# Replacements in an antibody Fv against DNA polymerase III subunit theta

The target is DNA polymerase III subunit theta from Enterobacterales.

Target sequence: MSHNIAARSKEERDKVNVDLAASGVAYKERLNMPVIAFEVQNQQPTHLQEYFVERLQFYRSVSAKYPKGADPIYAKKEDSK

Starting Fv, numbered sequentially along each chain: VH: QVQLQESGPGLVKPSETLSLTCTVSGFDMKFWDVHWVRQAPGKGLEWLGVINAESSPTYNTPFTSRLTISVDTSKNQFSLKLSSVTAADTAVYYCARDMFGAFNHWGQGTLVTVSS VL: EIVLTQSPDFQSVTPKEKVTITCRASQSVSKNLHWYQQKPDQSPKLLIKHADYLQSGIPSRFSGSGSGTDFTLTINSLEAEDAATYYCQQGTNGVSTFGQGTKLEIK

Structure prediction before any mutation:
Amino acid sequence: MSHNIAARSKEERDKVNVDLAASGVAYKERLNMPVIAFEVQNQQPTHLQEYFVERLQFYRSVSAKYPKGADPIYAKKEDSK
Amino acid sequence: QVQLQESGPGLVKPSETLSLTCTVSGFDMKFWDVHWVRQAPGKGLEWLGVINAESSPTYNTPFTSRLTISVDTSKNQFSLKLSSVTAADTAVYYCARDMFGAFNHWGQGTLVTVSS
Amino acid sequence: EIVLTQSPDFQSVTPKEKVTITCRASQSVSKNLHWYQQKPDQSPKLLIKHADYLQSGIPSRFSGSGSGTDFTLTINSLEAEDAATYYCQQGTNGVSTFGQGTKLEIK
């Protein structure tokens, strides 16, 4: 099996892109950056818009575990208070 | 494929507890909010409350003392209990799934009559 | 609590005419306002979400507009099957409310 997005089926690539969009929304929300989740959802392929909801809810639950400004991707060596 | 179906006793005596279930399929209960809405005969829609499998319920203010909404993931069910019912609680009861505040999937509704 | 007030409560309309229903919120809901159609003995059906996004399978004669506190549902060229009760709904701050409903009848 290929390990990169370009070699995956179209469906697998679309799901990765939706997942990244959901992660991006949760990230911006945690940093109090402007974002409207419904508008981002509306840009996703129609058949993956519920998948977007599920991934967004997942990333929101992970984001709530960290202080504002401490994204898990960027939070190496940051202390939680 | 997303389906919600309400069920319950149809007839409840005054002062007793009304108990309903909403059986769901086609979605993961952890990630989706399910709402309860009722409609008295000839009247408008009234929101009762909301829950998902990973959250505490939220209730409409007038119902906070009488209403319990819960979930059982092993049975794919959301449940509603309304205590101390009166004739004013006679209604069709719906469950509905939320997507960013809009209710895009509804059950068929179940009529509950409160009568002696 | 956010109160939604619809207008009118009732309207009798000739086929092919334009119908306008309004919904006023007691405080801003941004674009988080949704419209439903309900026919007798049926569940409500979502027509328009987020003020102006028409749902798949809903005829294009339906449209919505508004933001903040003032919202409008429009039916261009009413059809006989559009006789129903219409509700607005919002879900701000984890709670939801419905307008009191607007009943449309065909003359």

All structures and binding effects described here are computed, not measured.

## Heavy-chain aromatic and charged residues

Trial 1 makes the replacements heavy p.Phe31Met/p.Phe100Thr in the starting design, the first template. Heavy Phe31 rests against target Glu54 and Phe58, and heavy Phe100 sits among target Ala37, Phe38, Gln41, Phe52, Val53 and Leu56. The pair is strongly disfavored by the calculation. No reliable pose emerges. Threonine may be too small and polar for this mostly hydrophobic patch, though neither replacement is tested alone.

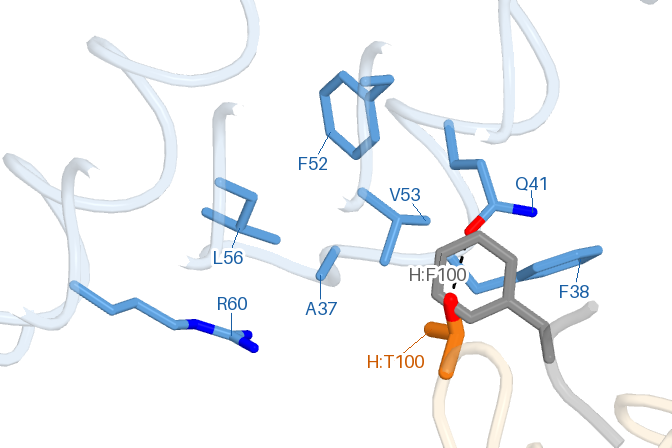
Heavy p.Phe100Thr near target Phe38, Phe52 and Val53, with the old side chain gray, the new one orange and target residues blue. Here and below, any dashes link polar atoms that lie close in one sampled model; some don't hold up in repeat predictions, and the text doesn't count them.

Trial 2 introduces heavy p.Phe31His, changing the CDR-H1 ring that meets target Glu54 and Phe58. It is predicted to weaken binding. The pose moves, and histidine contacts target Glu54 and Gln57 but not Phe58, suggesting that a nonpolar ring better suits that aromatic neighbor.

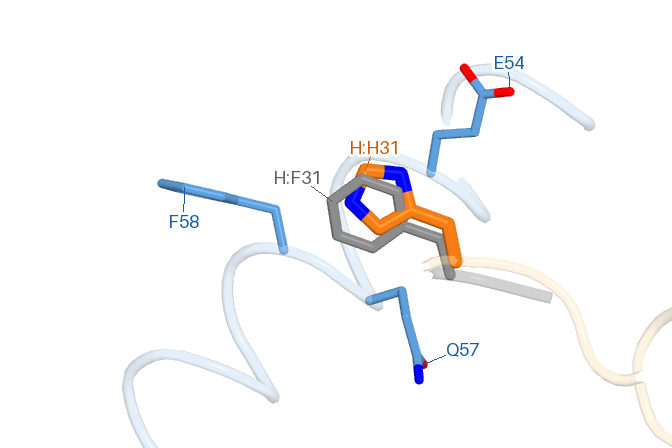
Heavy p.Phe31His near target Glu54, Gln57 and Phe58, with the old binder overlaid on the new pose.

In trial 3, heavy p.Asp28Ala/p.Arg97Ala, the aspartate grazes target Glu54 and the arginine forms a salt bridge with target Glu50. The result is a large predicted loss. The Fv cannot be placed with confidence. Removal of the salt bridge is the likelier cause, although the two effects are not separated.

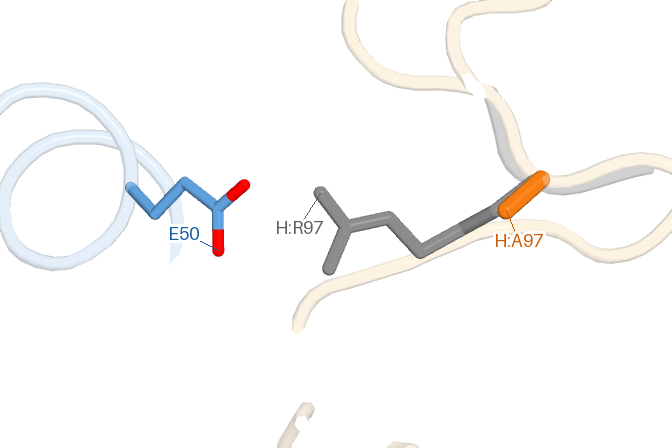
Heavy p.Arg97Ala beside target Glu50, overlaid on the template's pose.

Trial 4 combines heavy p.Phe100Gln/light p.His50Val. The phenylalanine covers the hydrophobic patch, and the histidine leans on target Phe38. The combination is predicted to diminish binding sharply. The pose becomes uncertain, perhaps because a polar amide and a short valine together leave target Phe38 poorly covered.

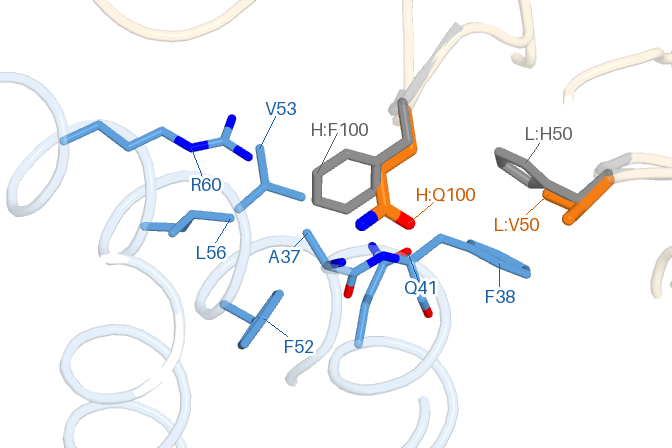
Heavy p.Phe100Gln/light p.His50Val near target Phe38, Gln41 and Val53, overlaid on the template's pose.

## CDR-H2 and the surroundings of target Phe38

Trial 5 tests heavy p.Asn52Thr at a CDR-H2 position without persistent target contact. It is favored by the calculation and becomes the template. Threonine makes no lasting contact either, so the contacts do not explain the gain.

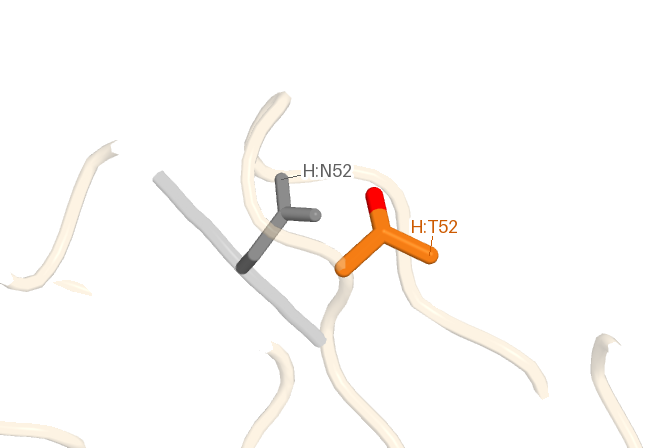
Heavy p.Asn52Thr, with the old binder overlaid on the new pose and no target residue near enough to draw.

Trial 6, light p.His50Trp, enlarges the CDR-L2 ring lying against target Phe38. The variant is inferior to the template by the score. Tryptophan still meets target Phe38, while heavy Met99 gains contact with target Gln49 and Glu50. The contacts give no clear reason for the loss.

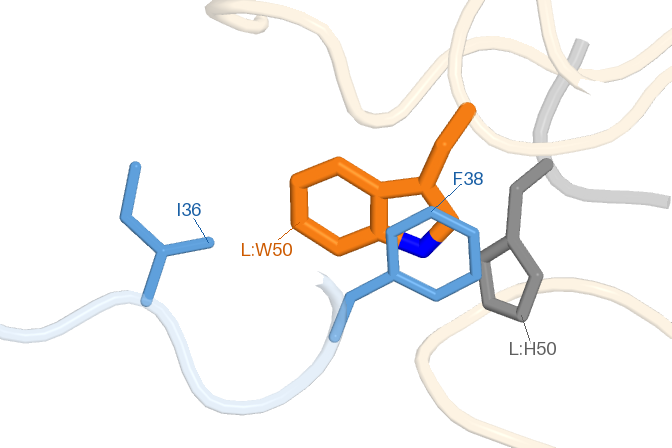
Light p.His50Trp beside target Ile36 and Phe38.

Trial 7 alters CDR-H3 with heavy p.Met99Asn/p.Phe100Leu. In the template, the methionine touches target Val53 and the phenylalanine occupies the hydrophobic patch. The pair is predicted to strengthen binding and is carried forward. Heavy Asn99 hydrogen-bonds to target Gln41, and heavy Leu100 retains target Ala37, Phe38, Gln41 and Val53 but not Phe52 or Leu56. Light Tyr53 gains a hydrogen bond to target Asn42, while heavy Phe31 loses a contact with target Gln57. Leucine plausibly preserves enough nonpolar packing as the hydrogen bonds form, but neither replacement can be credited alone.

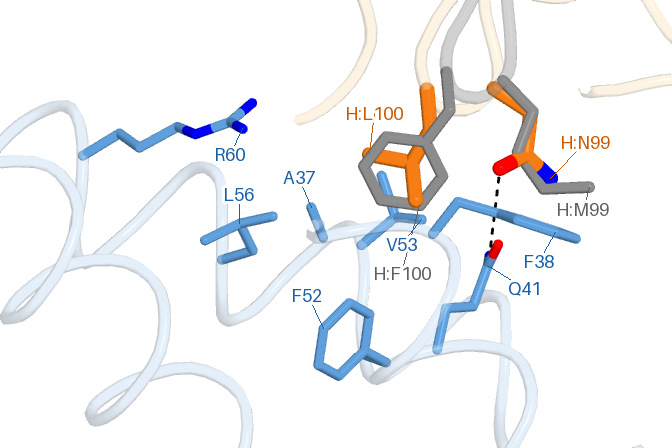
Heavy p.Met99Asn/p.Phe100Leu near target Ala37, Phe38, Gln41 and Val53.

Trial 8, heavy p.Ala53Phe/p.Asp98Glu, changes CDR-H2 and CDR-H3 residues that lack stable target contact. Predicted binding is about the same, and the template stands. The pose shifts, but neither new side chain engages the target, which may explain the neutral result.

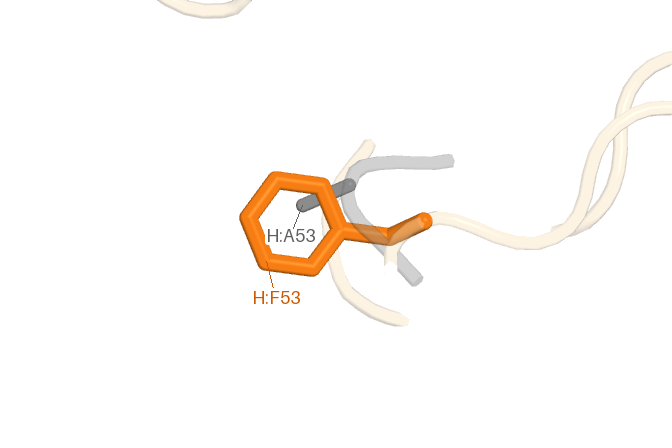
Heavy p.Ala53Phe, with no target residue near enough to draw.

## Heavy- and light-chain loops across the target helices

Trial 9 pairs heavy p.Arg97Tyr/light p.Tyr53Ile. The arginine bridges to target Glu50, while the light-chain tyrosine lies against target Phe38 and Asn42, hydrogen-bonding to the latter. A large predicted loss follows. No dependable pose is found, plausibly because the new side chains can reproduce neither the charge pair nor that hydrogen bond.

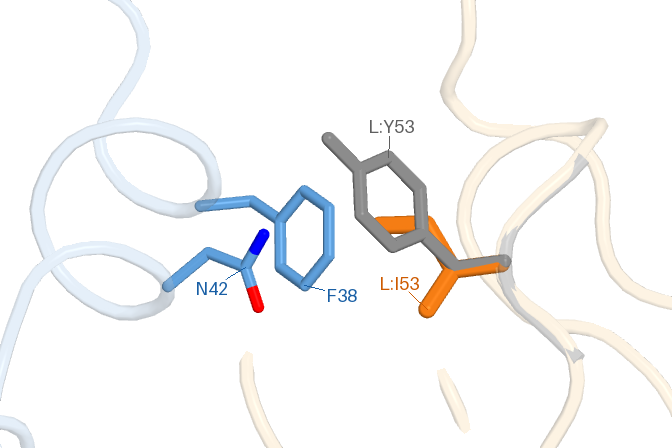
Light p.Tyr53Ile near target Phe38 and Asn42, overlaid on the template's pose.

In trial 10, heavy p.Asn99Tyr/light p.His50Leu replaces the hydrogen-bond partner of target Gln41 and a ring touching target Phe38. The variant is far inferior by the score. Its placement is unresolved. Tyrosine may be too bulky beside target Gln41, or leucine may substitute poorly for histidine.

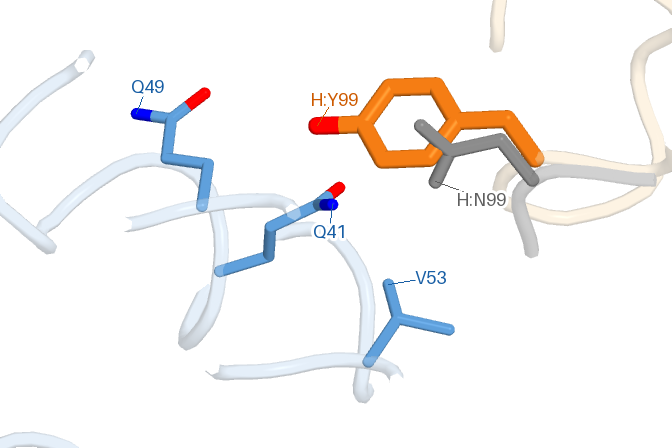
Heavy p.Asn99Tyr near target Gln41, Gln49 and Val53, overlaid on the template's pose.

Trial 11 applies heavy p.Phe31His/light p.His50Phe. The original heavy-chain ring contacts target Glu54 and Phe58, and the light-chain ring contacts target Phe38. The calculation disfavors the exchange. In an altered pose, heavy His31 keeps only target Glu54, while light Phe50 stays on target Phe38. Losing target Phe58 echoes trial 2 and may account for the result.

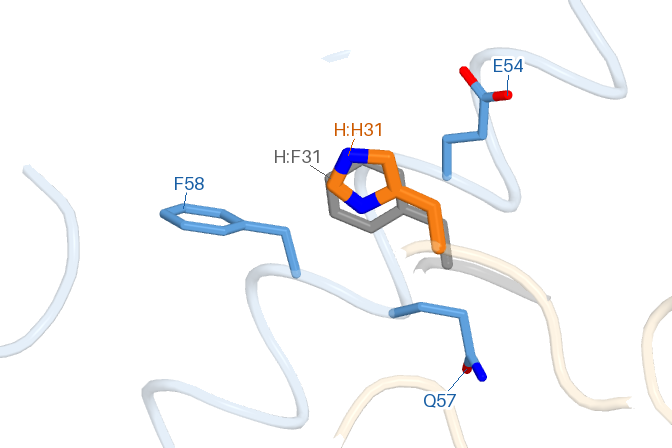
Heavy p.Phe31His near target Glu54, Gln57 and Phe58.

Trial 12 makes light p.Ser30Gly in CDR-L1, where serine has no consistent target contact. The calculation is essentially indifferent, and the template is retained. Although the pose moves, glycine also stays unengaged, suggesting that this side chain contributes little.

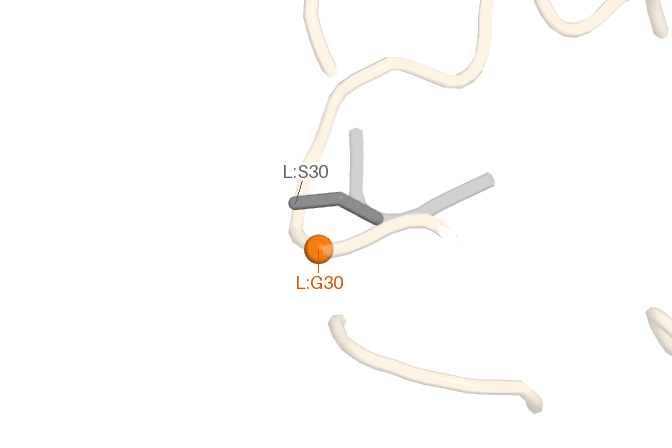
Light p.Ser30Gly, with no target residue near enough to draw.

Trial 13, heavy p.Asn99Ser/light p.Tyr53Gly, changes the hydrogen-bond partners of target Gln41 and Asn42; the tyrosine also touches target Phe38. It is predicted to weaken binding greatly. The Fv shifts, serine only brushes target Gln41 and Val53, and glycine holds no contact. The lost hydrogen bonds and aromatic packing probably share responsibility.

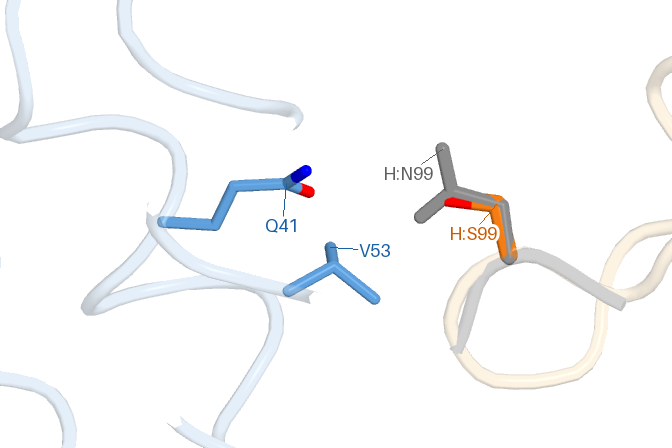
Heavy p.Asn99Ser near target Gln41 and Val53, with the old binder overlaid on the new pose.

## Target Glu50 and the interface rim

Trial 14 introduces heavy p.Asn104Asp/light p.Gly94Asn. The CDR-H3 asparagine just reaches target Glu50, and the CDR-L3 glycine has no regular target partner. The pair is predicted to boost binding and enters the template. Heavy Asp104 places a negative charge near target Glu50, normally an unfavorable arrangement, and light Asn94 makes no sustained contact. These contacts do not account for the gain, which could come from either replacement.

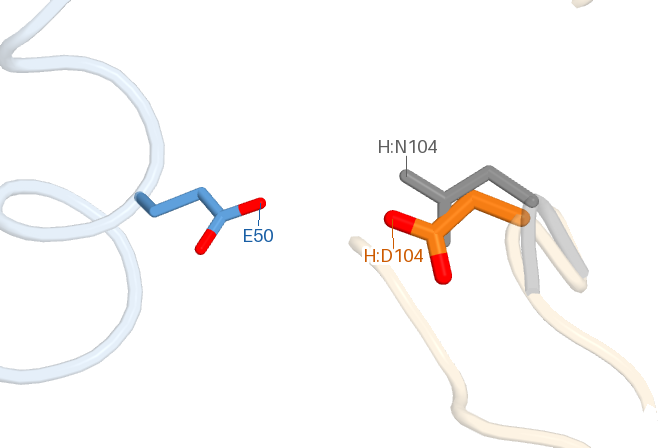
Heavy p.Asn104Asp beside target Glu50.

Trial 15 tests heavy p.Arg97Lys at the salt bridge to target Glu50. It is heavily disfavored by the calculation. Lysine keeps the positive charge but scarcely touches the glutamate. The bridge therefore appears to need the longer reach and flat, hydrogen-bonding guanidinium group of arginine.

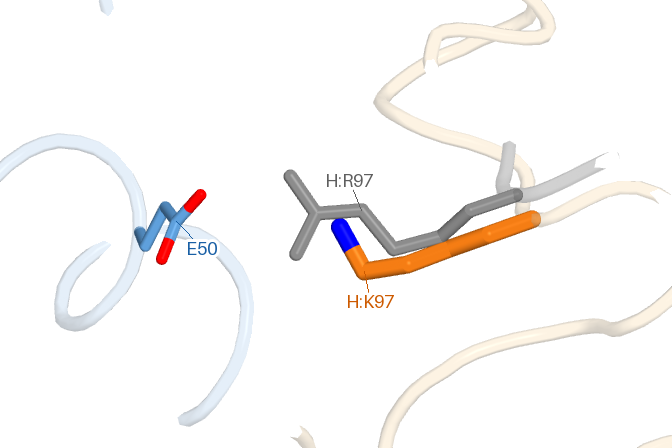
Heavy p.Arg97Lys beside target Glu50.

Trial 16, heavy p.Val34Ala/p.Ala53Phe, changes CDR-H1 and CDR-H2 residues that do not steadily touch the target. The variant is about level by the score and is not adopted. In a shifted pose, heavy Phe53 reaches target Gln57 and Ser61, while heavy Phe31 leaves target Phe58. The new packing may merely offset what is lost.

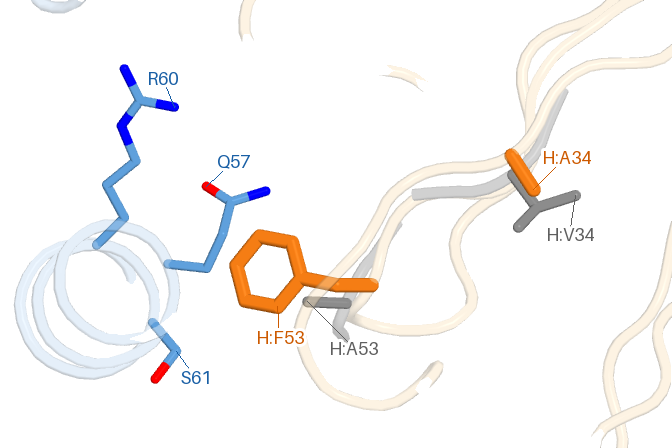
Heavy p.Val34Ala/p.Ala53Phe with target Gln57, Arg60 and Ser61.

## The whole interface

The best design is the template from trial 14, carrying heavy p.Asn52Thr/p.Met99Asn/p.Phe100Leu/p.Asn104Asp and light p.Gly94Asn. It is far superior to the starting Fv by the score, and its interface is modelled with confidence.

Final sequence: VH: QVQLQESGPGLVKPSETLSLTCTVSGFDMKFWDVHWVRQAPGKGLEWLGVITAESSPTYNTPFTSRLTISVDTSKNQFSLKLSSVTAADTAVYYCARDNLGAFDHWGQGTLVTVSS VL: EIVLTQSPDFQSVTPKEKVTITCRASQSVSKNLHWYQQKPDQSPKLLIKHADYLQSGIPSRFSGSGSGTDFTLTINSLEAEDAATYYCQQGTNNVSTFGQGTKLEIK

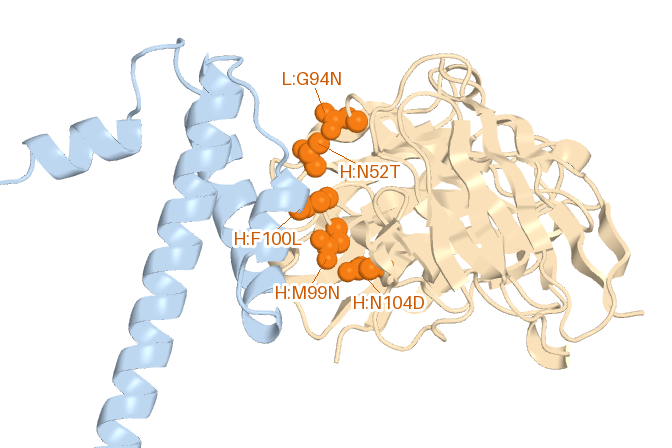
The whole final complex, with the target pale blue, the binder pale orange and side chains that differ from the start as orange spheres.

The predictions favor arginine at heavy 97 to pair with target Glu50, and a sizable nonpolar residue at heavy 100 against target Ala37, Phe38 and Val53. Leucine is favored there in combination with heavy Asn99, which hydrogen-bonds to target Gln41. Heavy Phe31 supplies a nonpolar ring for target Phe58. Light His50 and Tyr53 flank target Phe38, with the tyrosine also reaching target Asn42.

Two further contact residues are never varied: light Lys49 touches target Phe38, and heavy Trp32 lies against target Glu50, Val53 and Glu54, hydrogen-bonding to the last. Heavy Thr52 and the combination of heavy Asp104 with light Asn94 are favored for reasons the contacts do not reveal.

The predictions argue against lysine at heavy 97, histidine at heavy 31 and tryptophan at light 50. On the less direct evidence of paired replacements, they also discourage polar residues at heavy 100, serine or tyrosine at heavy 99, and removal of the rings at light 50 and 53.